# Minibinder design against an Immunity protein 30 domain

An aspartate stands out on a loop of this mostly helical site, with basic side chains of the starting binder clustered around it. The target is an Immunity protein 30 domain-containing protein from Bacillota, possibly a single domain of it.

Target sequence: MYNELDELLLEETTVDSWYDDGFSIAQDILNQFSNDDWQELSNEVLKKDLDWQKKLVYCLDNQVIEEELNIICKLILIDDEELFEMCIDALRAFDNELGHSFIKKNPQIVIEVEKKINITGNATKRVLEDFLRKFVIE

Starting binder: VKKLKKKIKKLIKKLKKEILKLIKKFEKKAKKGENADDREDFVKRLERYLKRLNHIKKVFKKAGGNKEKLKRILEAAKKLKKHFKRYAEVITKD

Here is the predicted structure of the unmutated complex.
Amino acid sequence: MYNELDELLLEETTVDSWYDDGFSIAQDILNQFSNDDWQELSNEVLKKDLDWQKKLVYCLDNQVIEEELNIICKLILIDDEELFEMCIDALRAFDNELGHSFIKKNPQIVIEVEKKINITGNATKRVLEDFLRKFVIE
Amino acid sequence: VKKLKKKIKKLIKKLKKEILKLIKKFEKKAKKGENADDREDFVKRLERYLKRLNHIKKVFKKAGGNKEKLKRILEAAKKLKKHFKRYAEVITKD
Repeated sequence: MYNELDELLLEETTVDSWYDDGFSIAQDILNQFSNDDWQELSNEVLKKDLDWQKKLVYCLDNQVIEEELNIICKLILIDDEELFEMCIDALRAFDNELGHSFIKKNPQIVIEVEKKINITGNATKRVLEDFLRKFVIE
Repeated sequence: VKKLKKKIKKLIKKLKKEILKLIKKFEKKAKKGENADDREDFVKRLERYLKRLNHIKKVFKKAGGNKEKLKRILEAAKKLKKHFKRYAEVITKD
């Protein structure tokens, strides 16, 4: 199933066509992932370009499972403000025992948010502030 | 098909109303000079959601009776609603 996802993410699509249709096909593929598929995605995700990575992260708040968190956790280290915000916004969907535990075990997430919050635009800053309120203060 | 189209139409209509309400709210506050810089950023983001919703509506009008396309359109509208509501929460706090 990983190869089908990769082919879909590599397609040149308009931004509009991804949000209308493509993302839901990708989510259906992800719903069928085996452990081997998630492992292959984990090994390959940082090798892909930014467009591929942004398309993927839009799909990673659907099942609300640890495999999604593992991928998001790799993507947050990439130096792109939009991707970073998308990753942190996706983590906000995991306001549950799984998400809180994961973020505690991965302190680099909070460190990156605290570094970037002072250099981002106001709209992005609001997303990062809410993340800290939900996962660090409470 | 009829039930599915009705569900999609209701969702799009309700979501558009909610997005426009927030845009109007923050445009009104910007005219009063209350935190004008933040308000412009919020309106710009809200207009992105509205643009995506309008594109979903265009695709919905062209879908006809195609049940598979209609299911994808419903998923797109639900996903957009989820992301919009998450964002709206942070800009309407306080």

That aspartate is the target's Asp61, and the 94-residue binder meets the site mainly through its second and third helices. Every structure and binding effect here comes from calculation, with none measured. Each candidate is built on, and compared with, the best design so far, called the incumbent. Swaps are always in the binder.

## Candidate 1

With aspartate 38 to alanine and glutamate replacing aspartate 41, predicted affinity increases. Ala38 gives up a hydrogen bond to the target's Asn122 but still rests against it. Asp41 hardly reached the target, whereas the longer Glu41 hydrogen-bonds to Asn122 and to the backbone there and at Ala123. Neither swap is isolated, and both carry forward.

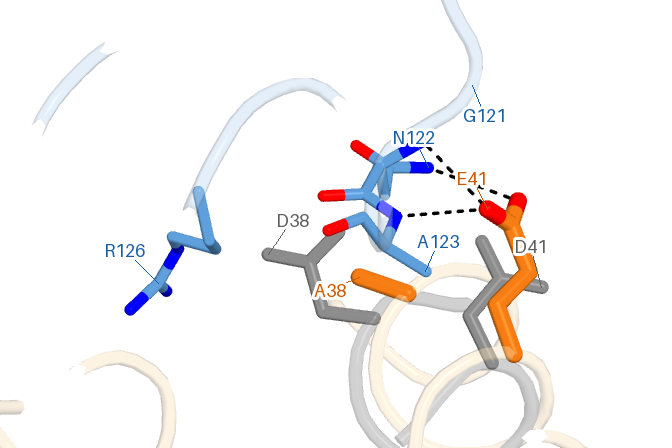
Aspartate 38 to alanine and aspartate 41 to glutamate near the target's Asn122 and Ala123, with old side chains gray, new ones orange and target residues blue. Each close-up shows one of several predicted models, with close polar atoms joined by dashes; the text follows the consensus of the predictions, so the two can differ.

## Candidate 2

Lysine 93 to alanine leaves the prediction about level. The binder loses a salt bridge to the target's Asp130, but also removes a positive charge from beside its Arg133. The effects may cancel, and the incumbent stays.

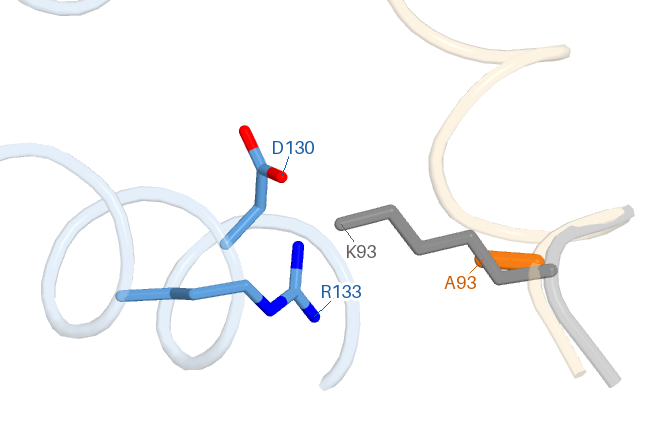
Lysine 93 to alanine, with the target's Asp130 and Arg133.

## Candidate 3

Lysine 79 to methionine weakens the modelled interaction, and the swap is dropped. Methionine still lies against the target's Phe23 and Tyr58, but loses the salt bridge to Asp61 and the hydrogen bonds to Gln27 and the Tyr58 backbone. The binder's Lys82 and His83 also lose hydrogen bonds to Asp61. Lysine's charged tip appears to organize this polar cluster.

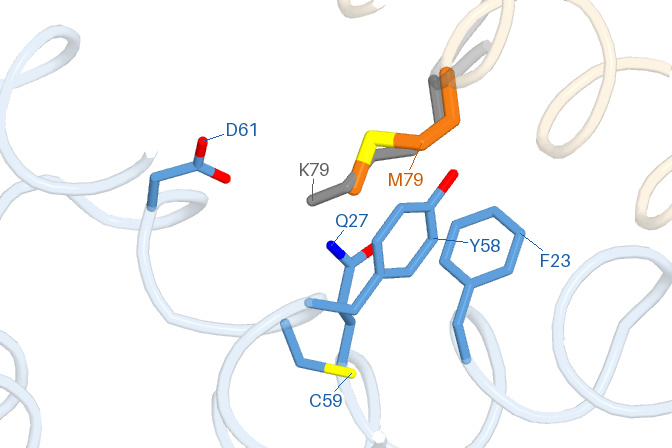
Lysine 79 to methionine among the target's Phe23, Gln27, Tyr58 and Asp61.

## Candidate 4

Histidine 83 to methionine, arginine 86 to asparagine and aspartate 94 to glutamate together come out behind in the prediction. Met83 stays against the target's Tyr58 without histidine's hydrogen bond to Asp61. Neutral Asn86 forfeits salt bridges to the target's Asp61 and Asp89, and Glu94 loses one to Arg126. Any of these losses could contribute, and no swap is kept.

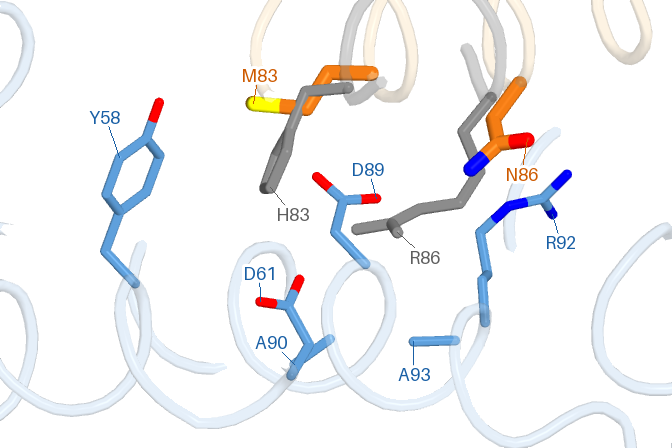
Histidine 83 to methionine and arginine 86 to asparagine near the target's Tyr58, Asp61, Asp89 and Arg92.

## Candidate 5

Valine 90 to alanine strengthens the modelled interaction and gives a new incumbent. Both residues touch the target's Arg126 and Asp130 and make a backbone hydrogen bond to Arg126, so local contacts do not explain the gain. A smaller side chain may let the helices settle better: the binder's Arg45 now engages the target's Ala123 and Thr124, although Lys93 loses its salt bridge.

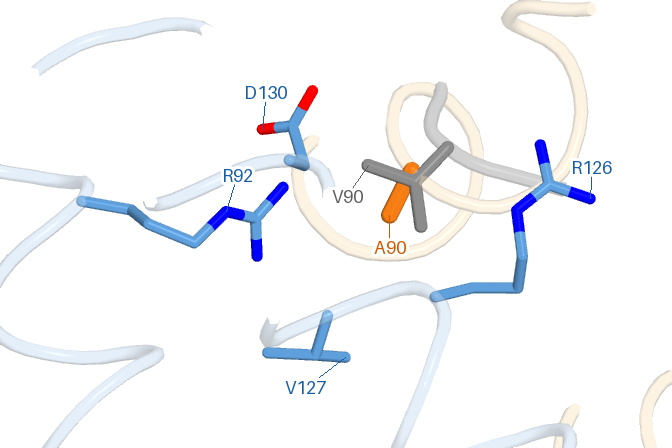
Valine 90 to alanine beside the target's Arg126, Val127 and Asp130.

## Candidate 6

Phenylalanine 42 to threonine, alanine 76 to isoleucine and alanine 90 to tyrosine cause a large decrease in predicted affinity, and all are discarded. The binder cannot be placed reliably, so its new contacts are unknown. Threonine removes a ring that covered the target's Asn122, Ala123 and Arg126. The other swaps add bulk where alanines sat against the target, Ala76 at Asp20 and Phe23, and Ala90 at Arg126 and Asp130. Crowding is plausible but unproven.

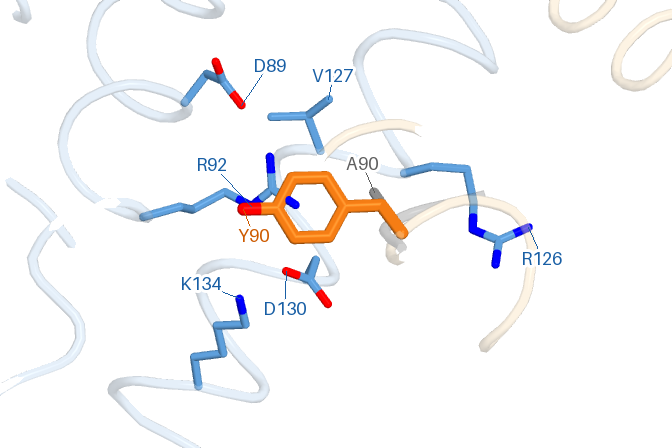
Alanine 90 to tyrosine, overlaid on the incumbent's pose, near the target's Arg126, Val127 and Asp130.

## Candidate 7

Phenylalanine 42 to tyrosine with glutamate 75 to aspartate leaves predicted affinity essentially unchanged. Tyr42 covers the same target residues as phenylalanine, and Asp75 adds a hydrogen bond to the target's Ser24 without evident benefit. The incumbent remains.

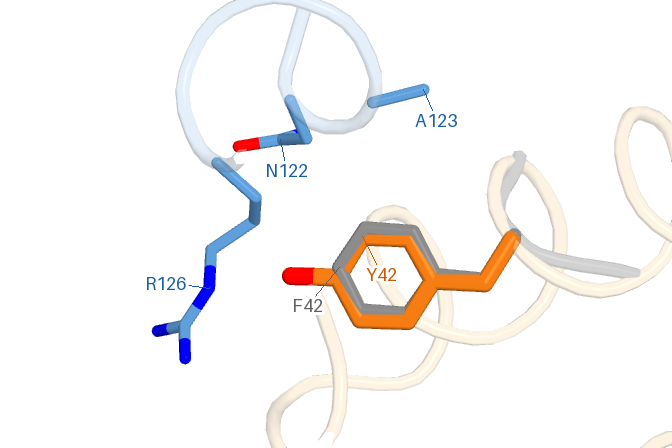
Phenylalanine 42 to tyrosine against the target's Asn122, Ala123 and Arg126.

## Candidate 8

For arginine 72 to glutamine, lysine 82 to aspartate and lysine 93 to asparagine, predicted affinity decreases. Arg72 stretched across the target's Asp21, Ser24 and Ile25 and paired with Asp28, while Gln72 reaches only Ser24. Asp82 loses lysine's hold on the target's Asp61. Asn93 gains a hydrogen bond to Asp130, but removing positive charge from an acidic surface probably outweighs it. None carries forward.

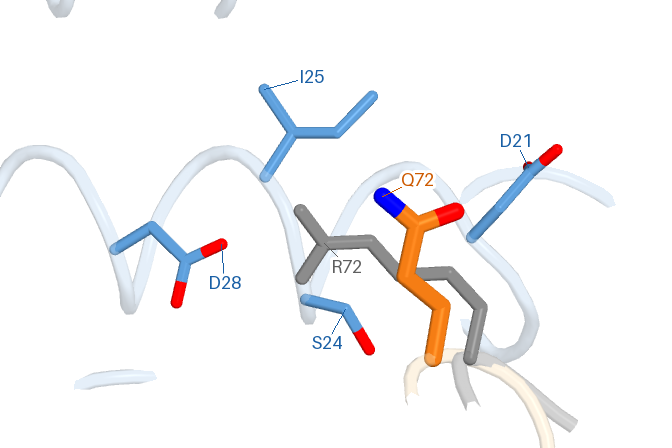
Arginine 72 to glutamine, with the target's Asp21, Ser24, Ile25 and Asp28.

## Candidate 9

Lysine 62 to alanine, tyrosine 87 to phenylalanine and lysine 93 to alanine come out ahead in the prediction, and all join the incumbent. Position 62 has no lasting target contact either way. Phe87 keeps tyrosine's contact with the target's Val127 and adds Ala123, a nonpolar patch that may suit a ring without a hydroxyl. Ala93 removes a like charge near the target's Arg133, though that swap alone was neutral earlier. The credit cannot be divided.

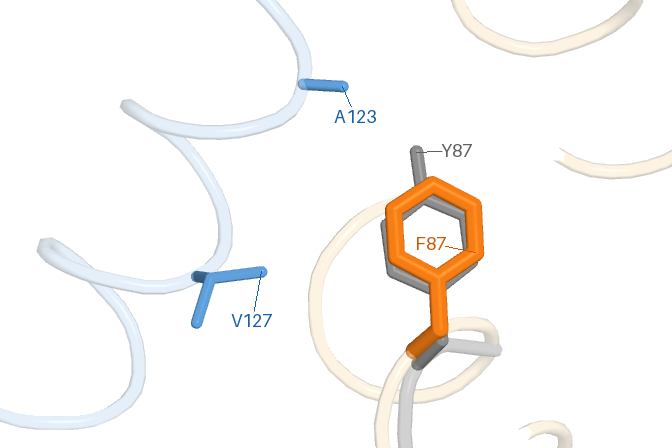
Tyrosine 87 to phenylalanine beside the target's Ala123 and Val127.

## Candidate 10

Leucine 11 to isoleucine plus phenylalanine 42 to tyrosine makes no real difference to the modelled interaction, so neither is adopted. Position 11, in the binder's first helix, has no stable contact with the target, and Tyr42 reproduces phenylalanine's packing.

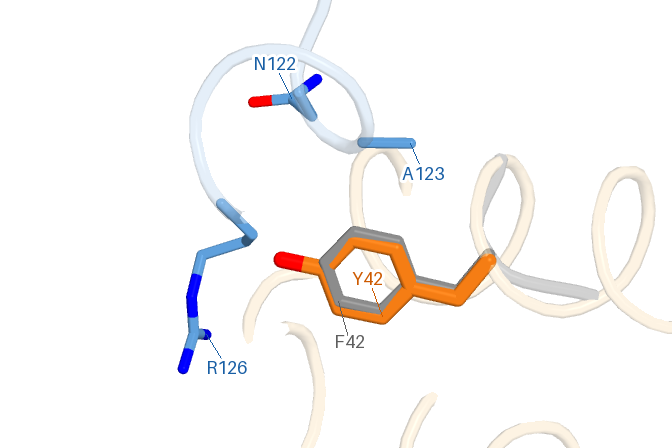
Phenylalanine 42 to tyrosine, with the target's Asn122, Ala123 and Arg126.

## Candidate 11

Glutamate 41 to aspartate, arginine 52 to glutamine and alanine 93 to tyrosine tie with the incumbent in the prediction and are not retained. Asp41 loses the side-chain hydrogen bond to the target's Asn122 but now keeps the backbone bonds, so glutamate's length seems dispensable here. Gln52 stays against the target's Tyr19 and hydrogen-bonds to Tyr58, while Tyr93 leans on Arg133.

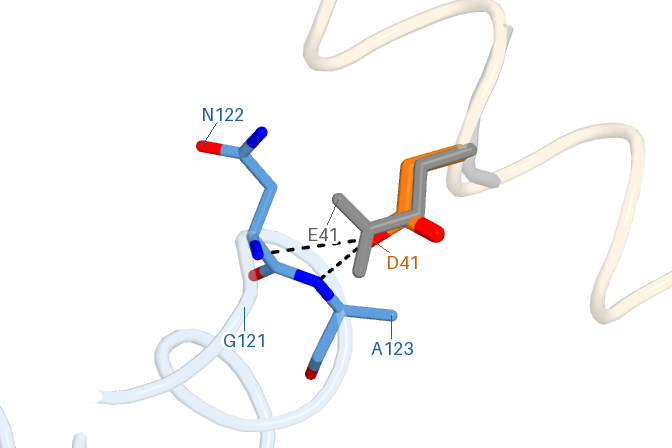
Glutamate 41 to aspartate near the target's Gly121, Asn122 and Ala123.

## Candidate 12

Predicted affinity holds steady with phenylalanine 42 to tyrosine, tyrosine 49 to phenylalanine and lysine 85 to asparagine. Tyr42 gains a hydrogen bond to the target's Arg126 as the binder's Ile91 loses one, possibly an even trade. Positions 49 and 85 make no persistent target contact, and the incumbent stands.

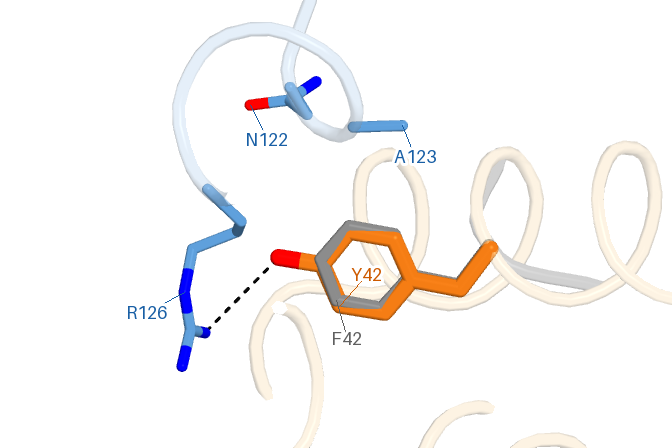
Phenylalanine 42 to tyrosine alongside the target's Asn122, Ala123 and Arg126.

## Candidate 13

With alanine 38 to leucine, arginine 72 to histidine and glutamate 89 to aspartate, the modelled interaction gets weaker. Leu38 touches the target's Asn122 as alanine did. His72 contacts only the target's Asp21, giving up Ser24, Ile25 and the Asp28 salt bridge. The binder's shortened residue 89 no longer pairs with the target's Lys134. Lost reach is a likely cause, and the set is dropped.

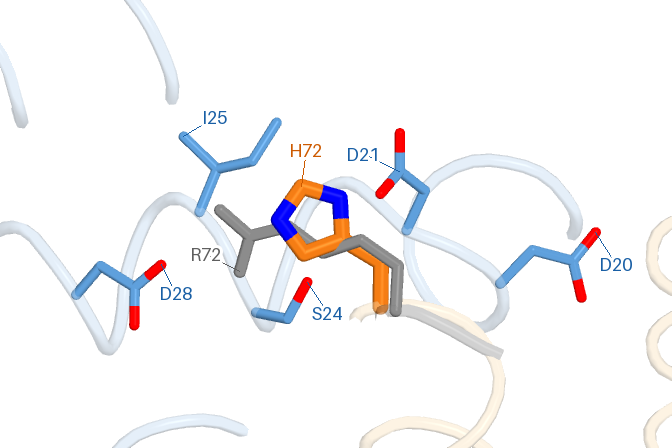
Arginine 72 to histidine near the target's Asp21, Ser24, Ile25 and Asp28.

## Candidate 14

Lysine 79 to tyrosine, arginine 86 to isoleucine and isoleucine 91 to valine fall far behind in the prediction and are set aside. Tyr79 keeps contact with the target's Phe23 and Tyr58 but loses the Gln27 hydrogen bond and Asp61 salt bridge. Ile86 touches only the target's Arg92, abandoning Asp61 and Asp89, and Val91 loses packing against Arg126. Stripping charged partners from Asp61 probably contributes, consistent with candidates 3 and 4.

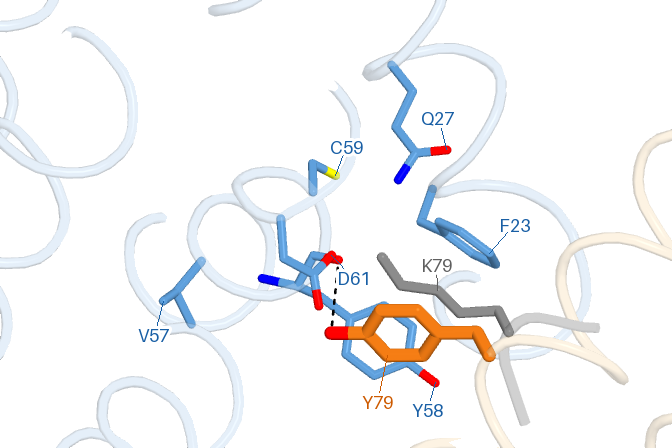
Lysine 79 to tyrosine among the target's Phe23, Gln27, Tyr58 and Asp61.

## Candidate 15

Phenylalanine 42 to tyrosine and valine 59 to threonine leave the modelled interaction much as it was. Thr59 hydrogen-bonds to the target's Asp20, which valine only grazed, and Tyr42 again gains a bond to Arg126 while the binder's Ile91 loses one. Such bonds may simply replace bonds to water. The incumbent is unchanged.

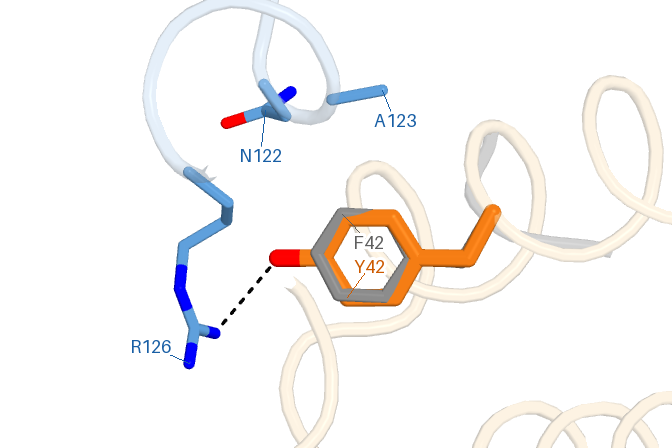
Phenylalanine 42 to tyrosine next to the target's Asn122, Ala123 and Arg126.

## Candidate 16

Phenylalanine 87 to tryptophan decreases predicted affinity and is not kept. Phenylalanine sat firmly on the target's Ala123 and Val127, while tryptophan only brushes these and nearby charged residues. The binder's Ala90 also loses packing against the target's Arg126, suggesting that the double ring is too large to seat well.

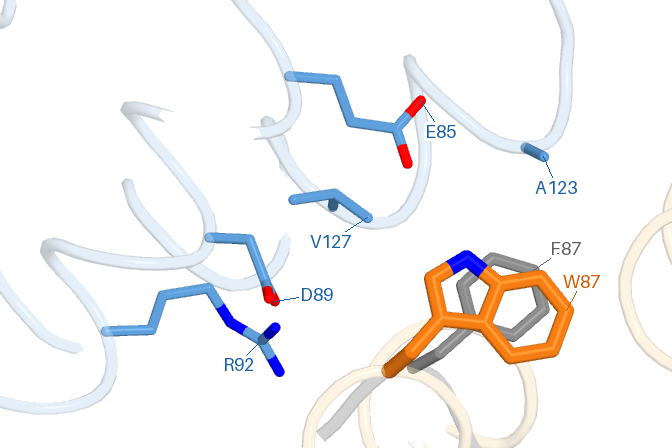
Phenylalanine 87 to tryptophan, with the target's Glu85, Asp89, Arg92, Ala123 and Val127.

## Candidate 17

Glutamate 75 to aspartate, on its own, comes out level in the prediction. Aspartate touches and hydrogen-bonds to the target's Ser24, which glutamate scarcely reaches, but the added contact brings no clear gain. The incumbent stays.

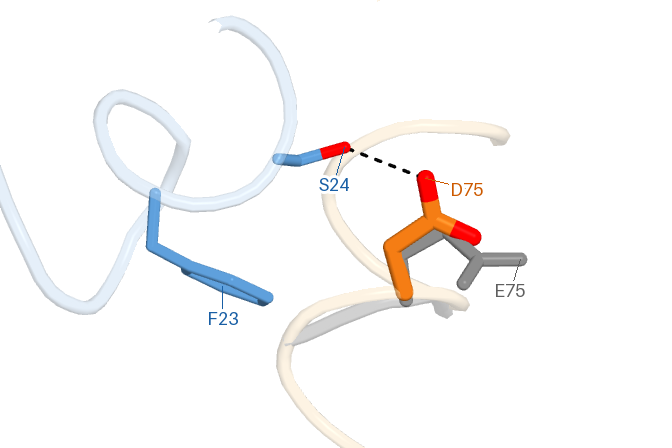
Glutamate 75 to aspartate near the target's Phe23 and Ser24.

## The resulting design

Candidate 9 is the overall best, far ahead of the start in the prediction and with a confidently modelled interface. It carries Ala38, Glu41, Ala62, Phe87, Ala90 and Ala93.

Final binder: VKKLKKKIKKLIKKLKKEILKLIKKFEKKAKKGENADAREEFVKRLERYLKRLNHIKKVFKAAGGNKEKLKRILEAAKKLKKHFKRFAEAITAD

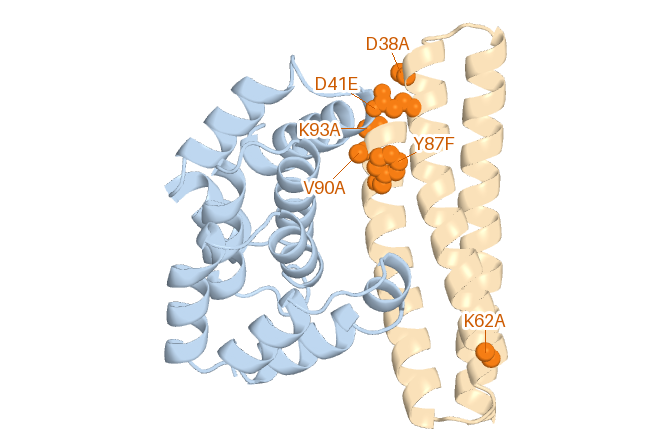
The whole complex, with the target pale blue, the binder pale orange and side chains that differ from the start as orange spheres.

## What this target wants

The predictions favor long, positive side chains facing the target's acidic residues. The binder's Lys79, Lys82 and Arg86 pair with the target's Asp61, supported by a hydrogen bond from His83. Arg86 also reaches the target's Asp89, Arg72 its Asp28, and Arg45 its Glu85. Only Lys79 is tested alone, and Arg45 is never swapped.

Along the target's helix from Asn122 to Asp130, the predictions favor a close fit: phenylalanine or tyrosine at binder position 42, phenylalanine at 87 and alanine at 90. Ala38 with an acidic residue at 41 suits the start of that helix, and position 93 appears tolerant.

The predictions discourage removing the charges that face Asp61 and Asp28, placing tryptophan at 87 and, less certainly, adding bulk at 76 or 90. Extra hydrogen bonds from binder positions 42, 59 and 75 bring no clear predicted benefit.